Side-chain substitutions in a minibinder against FKBP2

FKBP2 is a mammalian peptidyl-prolyl cis-trans isomerase. The site considered here spans a strand carrying Phe76, Val77 and Phe78, the loop from Thr82 to Ile86, and the region around Tyr56, Asp67 and Tyr112.

Target sequence: MRLSWFRVLTVLSICLSAVATATGAEGKRKLQIGVKKRVDHCPIKSRKGDVLHMHYTGKLEDGTEFDSSLPQNQPFVFSLGTGQVIKGWDQGLLGMCEGEKRKLVIPSELGYGERGAPPKIPGGATLVFEVELLKIERRTEL

Starting binder: ESETVAYVLYLAEFNRRAKDALENGVSREELEELERMNRILRRLGRKLAKINPSYGSMMEYHREEKMRELRERLREQEEQQ

Modelled complex:
Amino acid sequence: MRLSWFRVLTVLSICLSAVATATGAEGKRKLQIGVKKRVDHCPIKSRKGDVLHMHYTGKLEDGTEFDSSLPQNQPFVFSLGTGQVIKGWDQGLLGMCEGEKRKLVIPSELGYGERGAPPKIPGGATLVFEVELLKIERRTEL
Amino acid sequence: ESETVAYVLYLAEFNRRAKDALENGVSREELEELERMNRILRRLGRKLAKINPSYGSMMEYHREEKMRELRERLREQEEQQ
Repeated sequence: MRLSWFRVLTVLSICLSAVATATGAEGKRKLQIGVKKRVDHCPIKSRKGDVLHMHYTGKLEDGTEFDSSLPQNQPFVFSLGTGQVIKGWDQGLLGMCEGEKRKLVIPSELGYGERGAPPKIPGGATLVFEVELLKIERRTEL
Repeated sequence: ESETVAYVLYLAEFNRRAKDALENGVSREELEELERMNRILRRLGRKLAKINPSYGSMMEYHREEKMRELRERLREQEEQQ
């Protein structure tokens, strides 16, 4: 008869349950915006809804370049503050003058998050962009 | 050039409607319209990718992720009924 169907489950369940100590998040990393080139005359600053023409170079924190508009010498065009690009761009490119250059340090929460954008952008990556605003196209009525 | 601007303005309208649907509830009718808009935007974006690859990669990635969220949200809503 098959009656030996018990197992001695020696679960050394040492639940030293680490009480989840909320040590406080390491502080939410914030978007960092540096002005690399100022312009003296700036009659119009970028705002939500503007169509921007930009050059950019994007790198990981270790300096690995993952994207750039410069090799093809073709400006990238997008609508600011409308969710077409990562949040760090939509936030970090507000109030920018034509001809201005910026450096953006974008935490992953404002970039590609924990998922990243494989293959070039791993999850959790902080992104470093150097950008140049070439032209603002603004529509005041529709 | 003006084709690119028209594309980004149409994409902005797509994103506005997608955000509204995700915040206020996705209807099947609105999802179908957003799918139609997405097909147009996909075609235009891939054409523009010859100028800058980001139109067919970075912008497509964000738009297609939005579409995926919309489809999943509608599915979840229907399963909760």

The 81-residue binder meets the target mainly through its first and third helices. All structures and effects on binding are computational predictions, not measurements. Each design modifies, and is compared with, the incumbent, the best design so far. Substitutions always refer to the binder.

Met58→Glu/Tyr61→Lys/His62→Asn underperforms the starting design in silico. In this stretch of helix 3, Tyr61 and His62 lie against target Tyr112, which Met58 grazes, and His62 also covers target Val85 and Ile86. None of the replacements holds a contact, and the binder shifts. Strongly polar side chains probably suit this hydrophobic patch poorly.

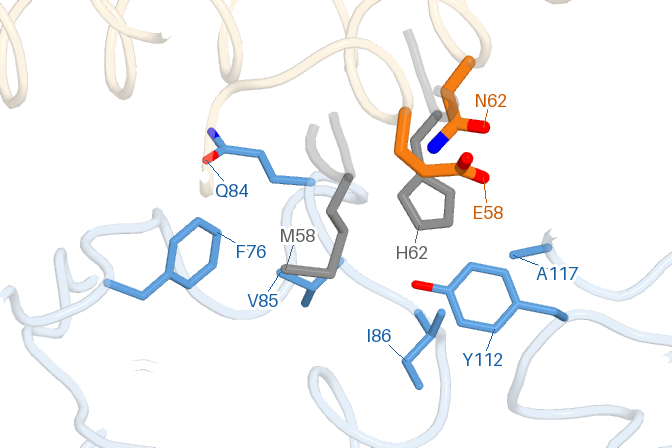
His62→Asn and Met58→Glu near Val85, Ile86 and Tyr112, with old side chains gray, new ones orange and target residues blue. Each close-up shows one of several predicted models, with close polar atoms joined by dashes; the text counts only contacts that most of the models share.

With Val8→Trp/Leu9→Gln, the modelled interface deteriorates sharply, and no reliable binding mode emerges. In helix 1, Val8 nestles against target Val51, Val77 and Phe78, while Leu9 meets target Val51 and Arg139. Tryptophan may be too bulky, or glutamine too polar.

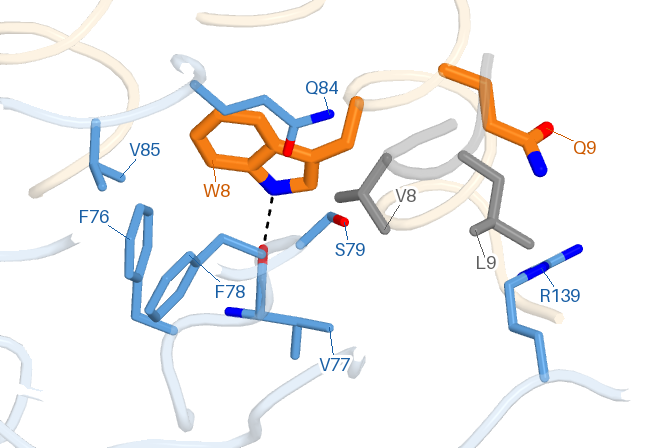
Val8→Trp and Leu9→Gln near target Val77, Phe78 and Arg139.

Ala12→Gly/Glu65→Gln is predicted to impair binding. Glycine removes the methyl group resting on target Thr82 and generally destabilizes helices. Glutamine gives up the salt bridge from helix 3 to target Arg115. Either could account for the result.

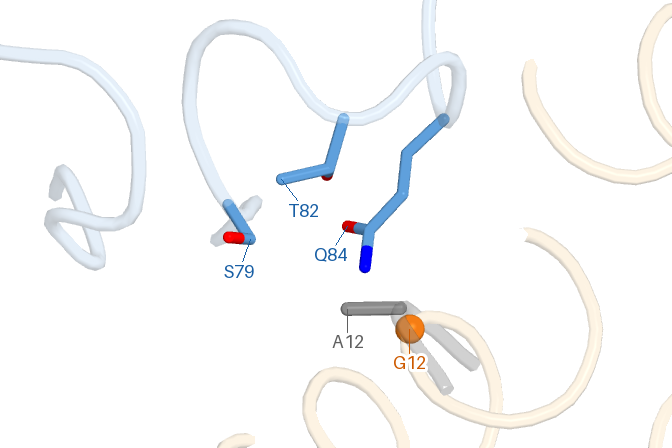
Ala12→Gly beside target Thr82 and Gln84.

Phe14→Leu/Pro53→Gly leaves predicted binding essentially unchanged, and the incumbent stays. Neither position, in helices 1 and 3 respectively, maintains contact with the target before or after.

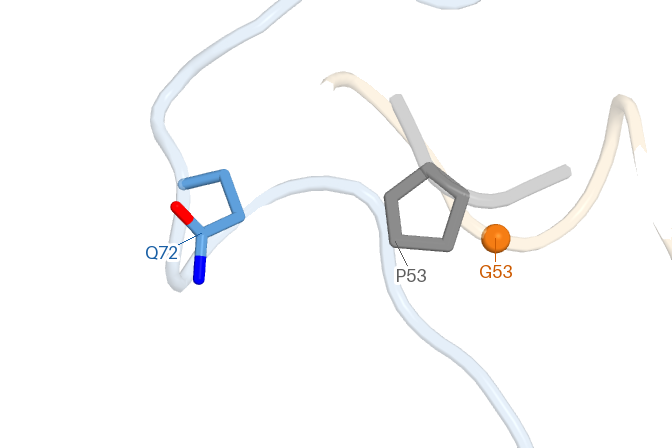
Pro53→Gly near target Gln72.

Val8→Ser/Ala12→Tyr/Tyr61→Gln produces a large predicted loss, leaving the binder's placement uncertain. Serine offers little to the hydrophobic surface around target Phe78, tyrosine may crowd target Thr82, and glutamine lacks the ring that leaned on target Tyr112. Their contributions cannot be separated.

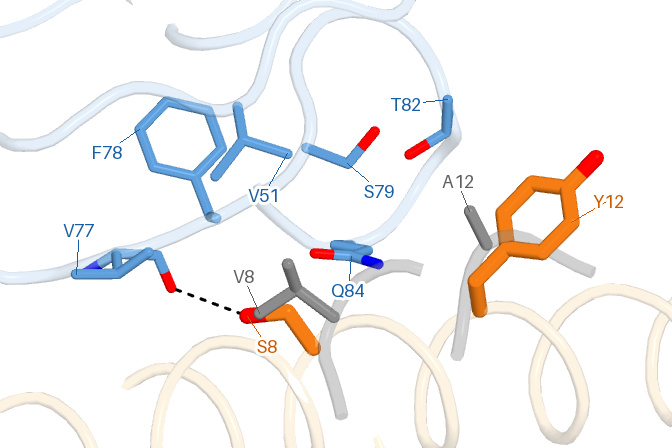
Val8→Ser and Ala12→Tyr near target Val77, Phe78 and Thr82.

Met59→Asn/Glu65→Asp underperforms in silico. Met59, in helix 3, spreads over target Phe76, Phe78 and Gln84, whereas asparagine makes only a hydrogen bond to the Gln84 backbone. The shorter aspartate loses the salt bridge to target Arg115. One new polar bond apparently does not repay these losses.

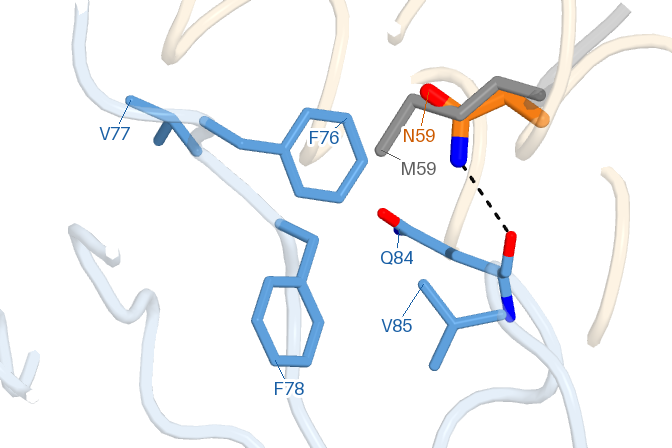
Met59→Asn near target Phe76, Phe78 and Gln84.

Leu11→Ala/Pro53→Gly gives a predicted gain and becomes the incumbent. Leu11, in helix 1, presses on target Gln84, which alanine only brushes, and position 53 remains out of contact. Because Gly53 appeared earlier in a neutral pair, Ala11 is the likelier cause. It may relieve crowding, though the contacts do not establish this.

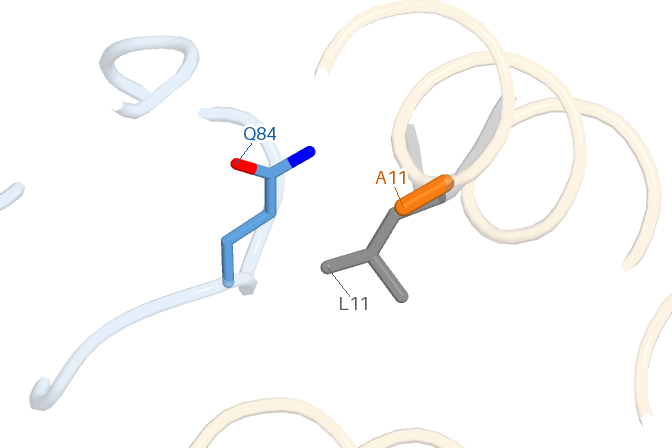
Leu11→Ala beside target Gln84.

Val8→Leu/Ala11→Arg/Tyr55→Ile is predicted to impair binding severely, and the model finds no dependable arrangement. Two side chains grow near target Gln84. In helix 3, isoleucine removes the ring lying on target Phe76 and Val77, along with the hydroxyl that can bond to the Val77 backbone.

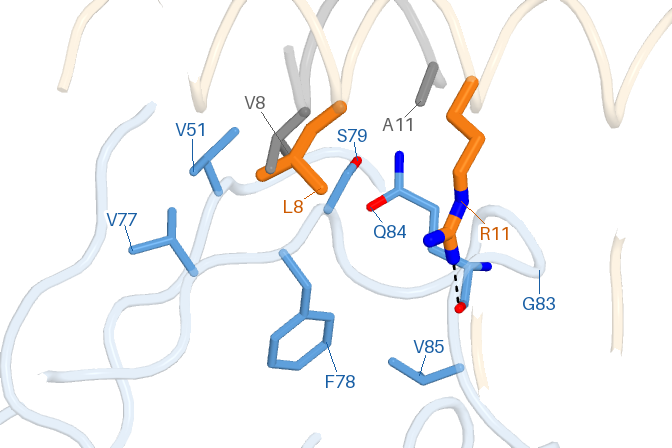
Val8→Leu and Ala11→Arg near target Val77, Phe78 and Gln84.

The modelled interface deteriorates markedly with Ile51→Leu/Tyr55→Phe. Phenylalanine still lies on target Phe76 and Val77 but cannot form the hydrogen bond to the Val77 backbone. Leucine, in helix 2, loses isoleucine's contact with target Gln74. The missing hydroxyl is a plausible cause, since an exposed strand edge offers backbone groups that need partners.

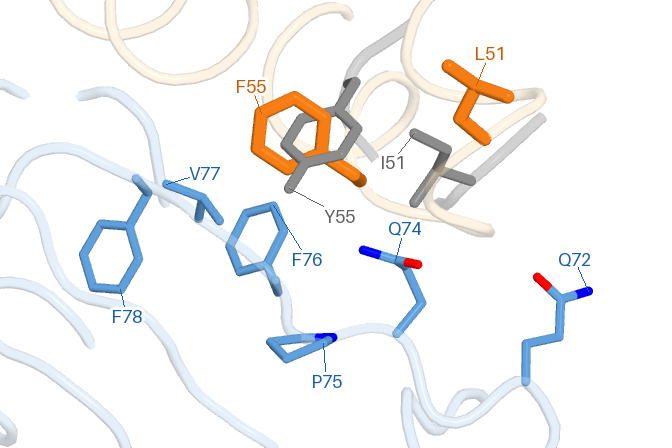
Tyr55→Phe and Ile51→Leu near target Gln74, Phe76 and Val77.

Asn15→Leu/Ser57→Thr outperforms the incumbent in silico and replaces it. In helix 1, asparagine's hydrogen bond to the backbone of target Thr82 gives way to leucine's packing on target Gly83 and Gln84. Position 57 makes no lasting contact either way. Nonpolar coverage of this loop, perhaps with leucine's greater helix propensity, may explain the gain.

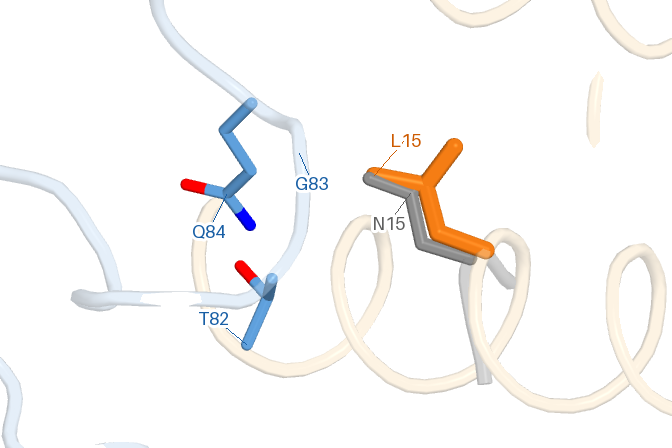
Asn15→Leu beside target Thr82, Gly83 and Gln84.

Glu1→Gln/Ala11→Leu brings a predicted loss. In the incumbent, the N-terminal glutamate touches target His53 and pairs with target Lys135, though it also lies near the like-charged Glu137. Glutamine keeps none of these contacts. Leu11 regains its packing on target Gln84, and the result again fits a preference for a small residue there.

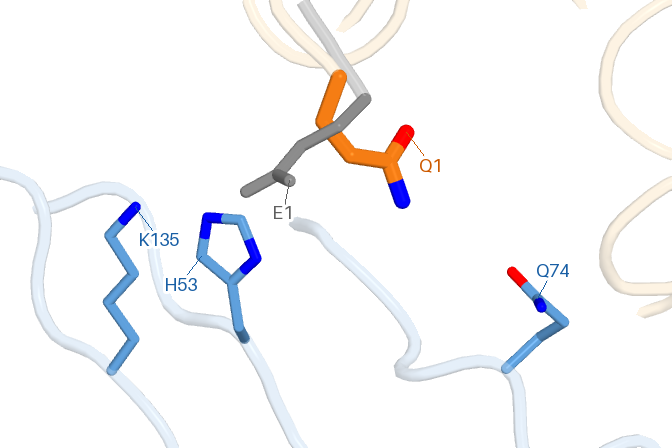
Glu1→Gln near target His53 and Lys135.

Val8→Ala/Ala12→His underperforms in silico. Alanine retains the contact with target Phe78 and the backbone hydrogen bond to target Gln84, but no longer reaches target Val51, Val77 or Ser79. Histidine rests on target Thr82, as Ala12 does. Position 8 is probably left underfilled.

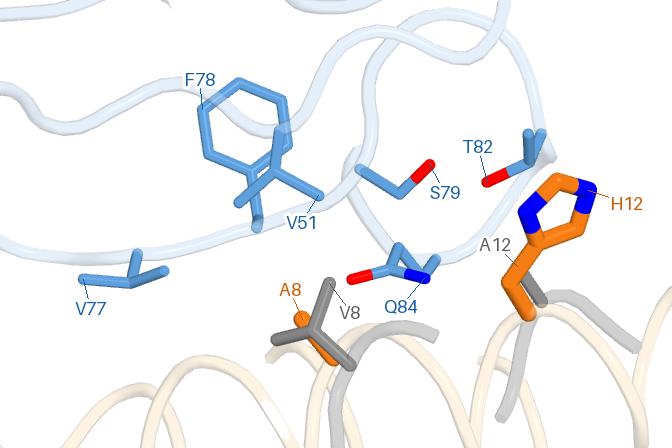
Val8→Ala and Ala12→His near target Val77, Phe78 and Thr82.

A large predicted loss follows Ala12→Tyr/His62→Tyr. Tyr12 still contacts target Thr82, but Tyr62 abandons histidine's place on target Gln84 and Val85 and only skims target Gly83 and Lys87. The larger ring may not fit against the loop.

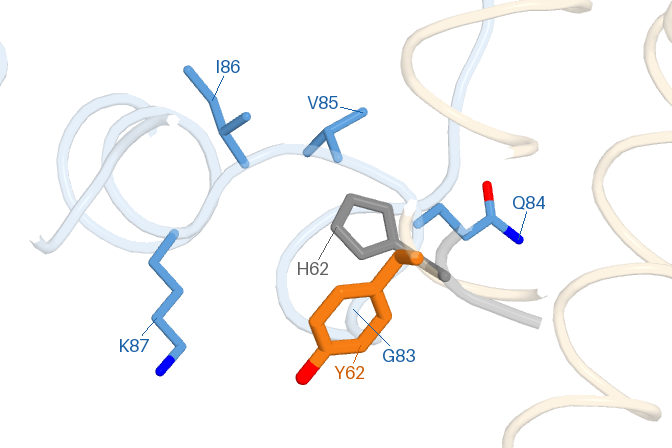
His62→Tyr near target Gly83, Gln84, Val85 and Lys87.

Thr4→Trp/Tyr55→Thr underperforms by a wide margin in silico. Tryptophan in helix 1 keeps the contact with target Val77, and Thr55 still touches target Phe76. However, the hydrogen bond to the Val77 backbone disappears and the binder moves. Threonine has a hydroxyl but presumably lacks tyrosine's reach.

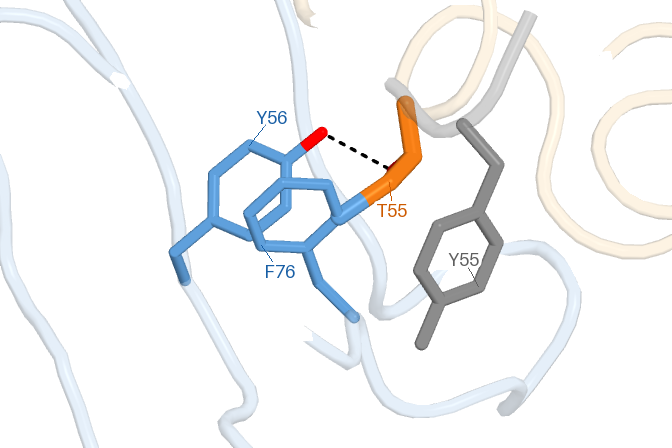
Tyr55→Thr near target Tyr56 and Phe76, with the old binder superimposed on the new pose.

Tyr55→Phe/Met59→Tyr/Glu65→Lys is predicted to impair binding greatly. Tyr59 packs against target Phe76 and Phe78 and takes over the hydrogen bond to the target Val77 backbone, but Phe55 scarcely meets the strand and the binder is displaced. Lys65 forfeits the salt bridge to target Arg115. Supplying the hydrogen bond from another position does not rescue this combination.

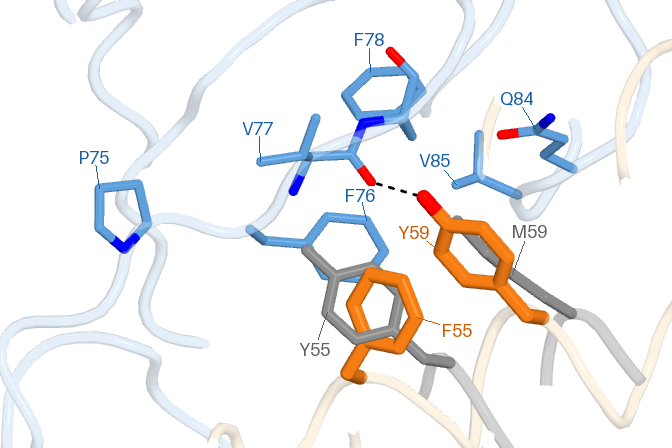
Met59→Tyr and Tyr55→Phe near target Phe76, Val77 and Phe78.

With Ala11→Gln/Met58→Arg, the modelled interface deteriorates. Glutamine adds contact with target Gln84, while arginine trades methionine's packing on target Val85 and Tyr112 for a salt bridge to target Asp67. Stripping water from a charge in this aromatic pocket may cost more than the ion pair returns, and position 11 may again be crowded.

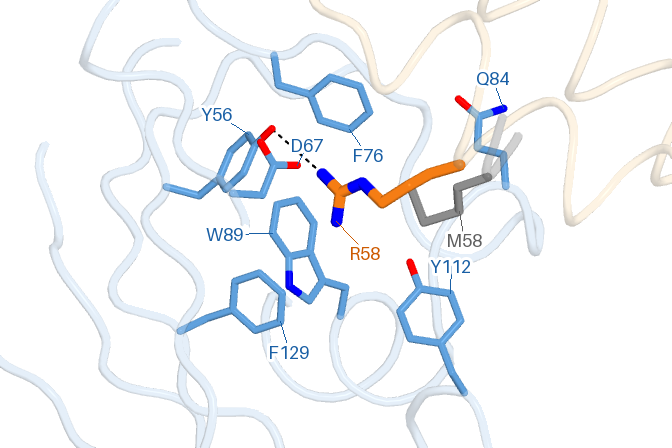
Met58→Arg among target Tyr56, Asp67, Trp89 and Tyr112.

Ala18→Val/Tyr61→Ile/His62→Met is predicted to improve binding and becomes the incumbent. Tyr61 has by now only a glancing contact with target Arg115, whereas isoleucine settles on target Tyr112 and Ala117. Methionine keeps histidine's contacts with target Gln84 and Val85 and adds Ile86, which binder Met58 now also reaches. Val18 stays clear of the target, so fuller hydrophobic packing by helix 3 is the likely explanation.

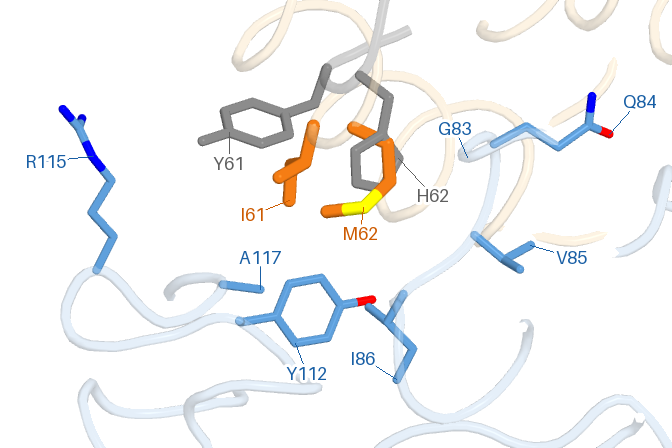
His62→Met and Tyr61→Ile near target Val85, Ile86, Tyr112 and Ala117.

Arg16→Glu/Ile51→Lys gives a predicted loss. Position 16, in helix 1, has no persistent target contact in either form. Lysine loses the contact with target Gln74, and neighboring binder Asn52 lets go of target Tyr56 and Phe76. Ile51 may help seat this part of the binder.

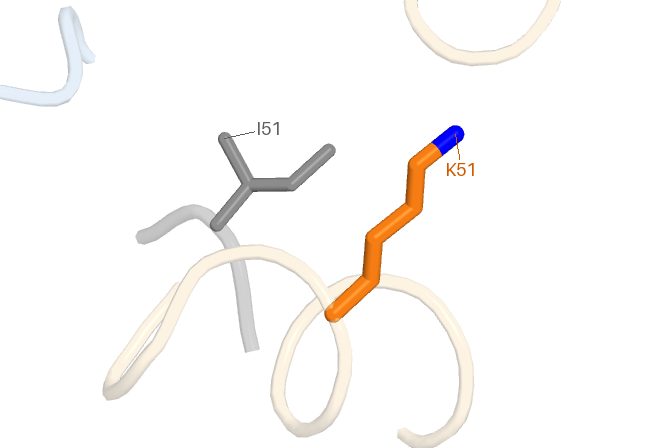
Ile51→Lys, with the old binder superimposed on the new pose and no target residue close enough to draw.

The best design therefore carries Leu11→Ala/Asn15→Leu/Ala18→Val/Pro53→Gly/Ser57→Thr/Tyr61→Ile/His62→Met. It far outperforms the starting design in silico, and its interface is modelled with confidence.

Final binder: ESETVAYVLYAAEFLRRVKDALENGVSREELEELERMNRILRRLGRKLAKINGSYGTMMEIMREEKMRELRERLREQEEQQ

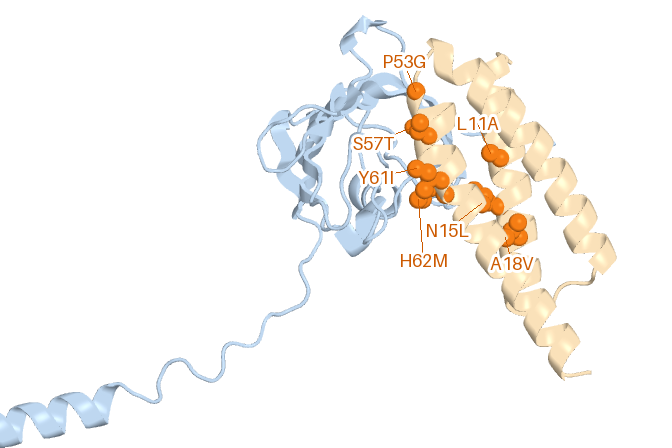
The final complex, with the target pale blue, the binder pale orange and side chains that differ from the start as orange spheres.

The predictions favor a largely hydrophobic interface with a few well-placed hydrogen bonds, although the grouped substitutions make each positional preference an inference. Along the target strand, they favor binder Val8 on Val77 and Phe78, Met59 on Phe76, and Tyr55 bonded to the Val77 backbone. Every design that replaces Tyr55 suffers a large predicted loss. Nearby, binder Ile51 meets target Gln74, and binder Ser54, never varied, bonds to target Tyr56 and Asp67.

Against the target loop from Thr82 to Gln84, the predictions favor alanines at binder positions 11 and 12 and leucine at 15. Over target Val85, Ile86 and Tyr112, they favor the nonpolar, nonaromatic binder residues Met58, Ile61 and Met62. Designs that replace Glu65 also fare worse, although its salt bridge is not a steady feature of the final model. The changes to avoid, on this computed evidence, are resizing position 8, enlarging 11 or 12, placing tyrosine at 62, removing the hydroxyl of Tyr55, and putting charged or strongly polar side chains on the hydrophobic face of helix 3.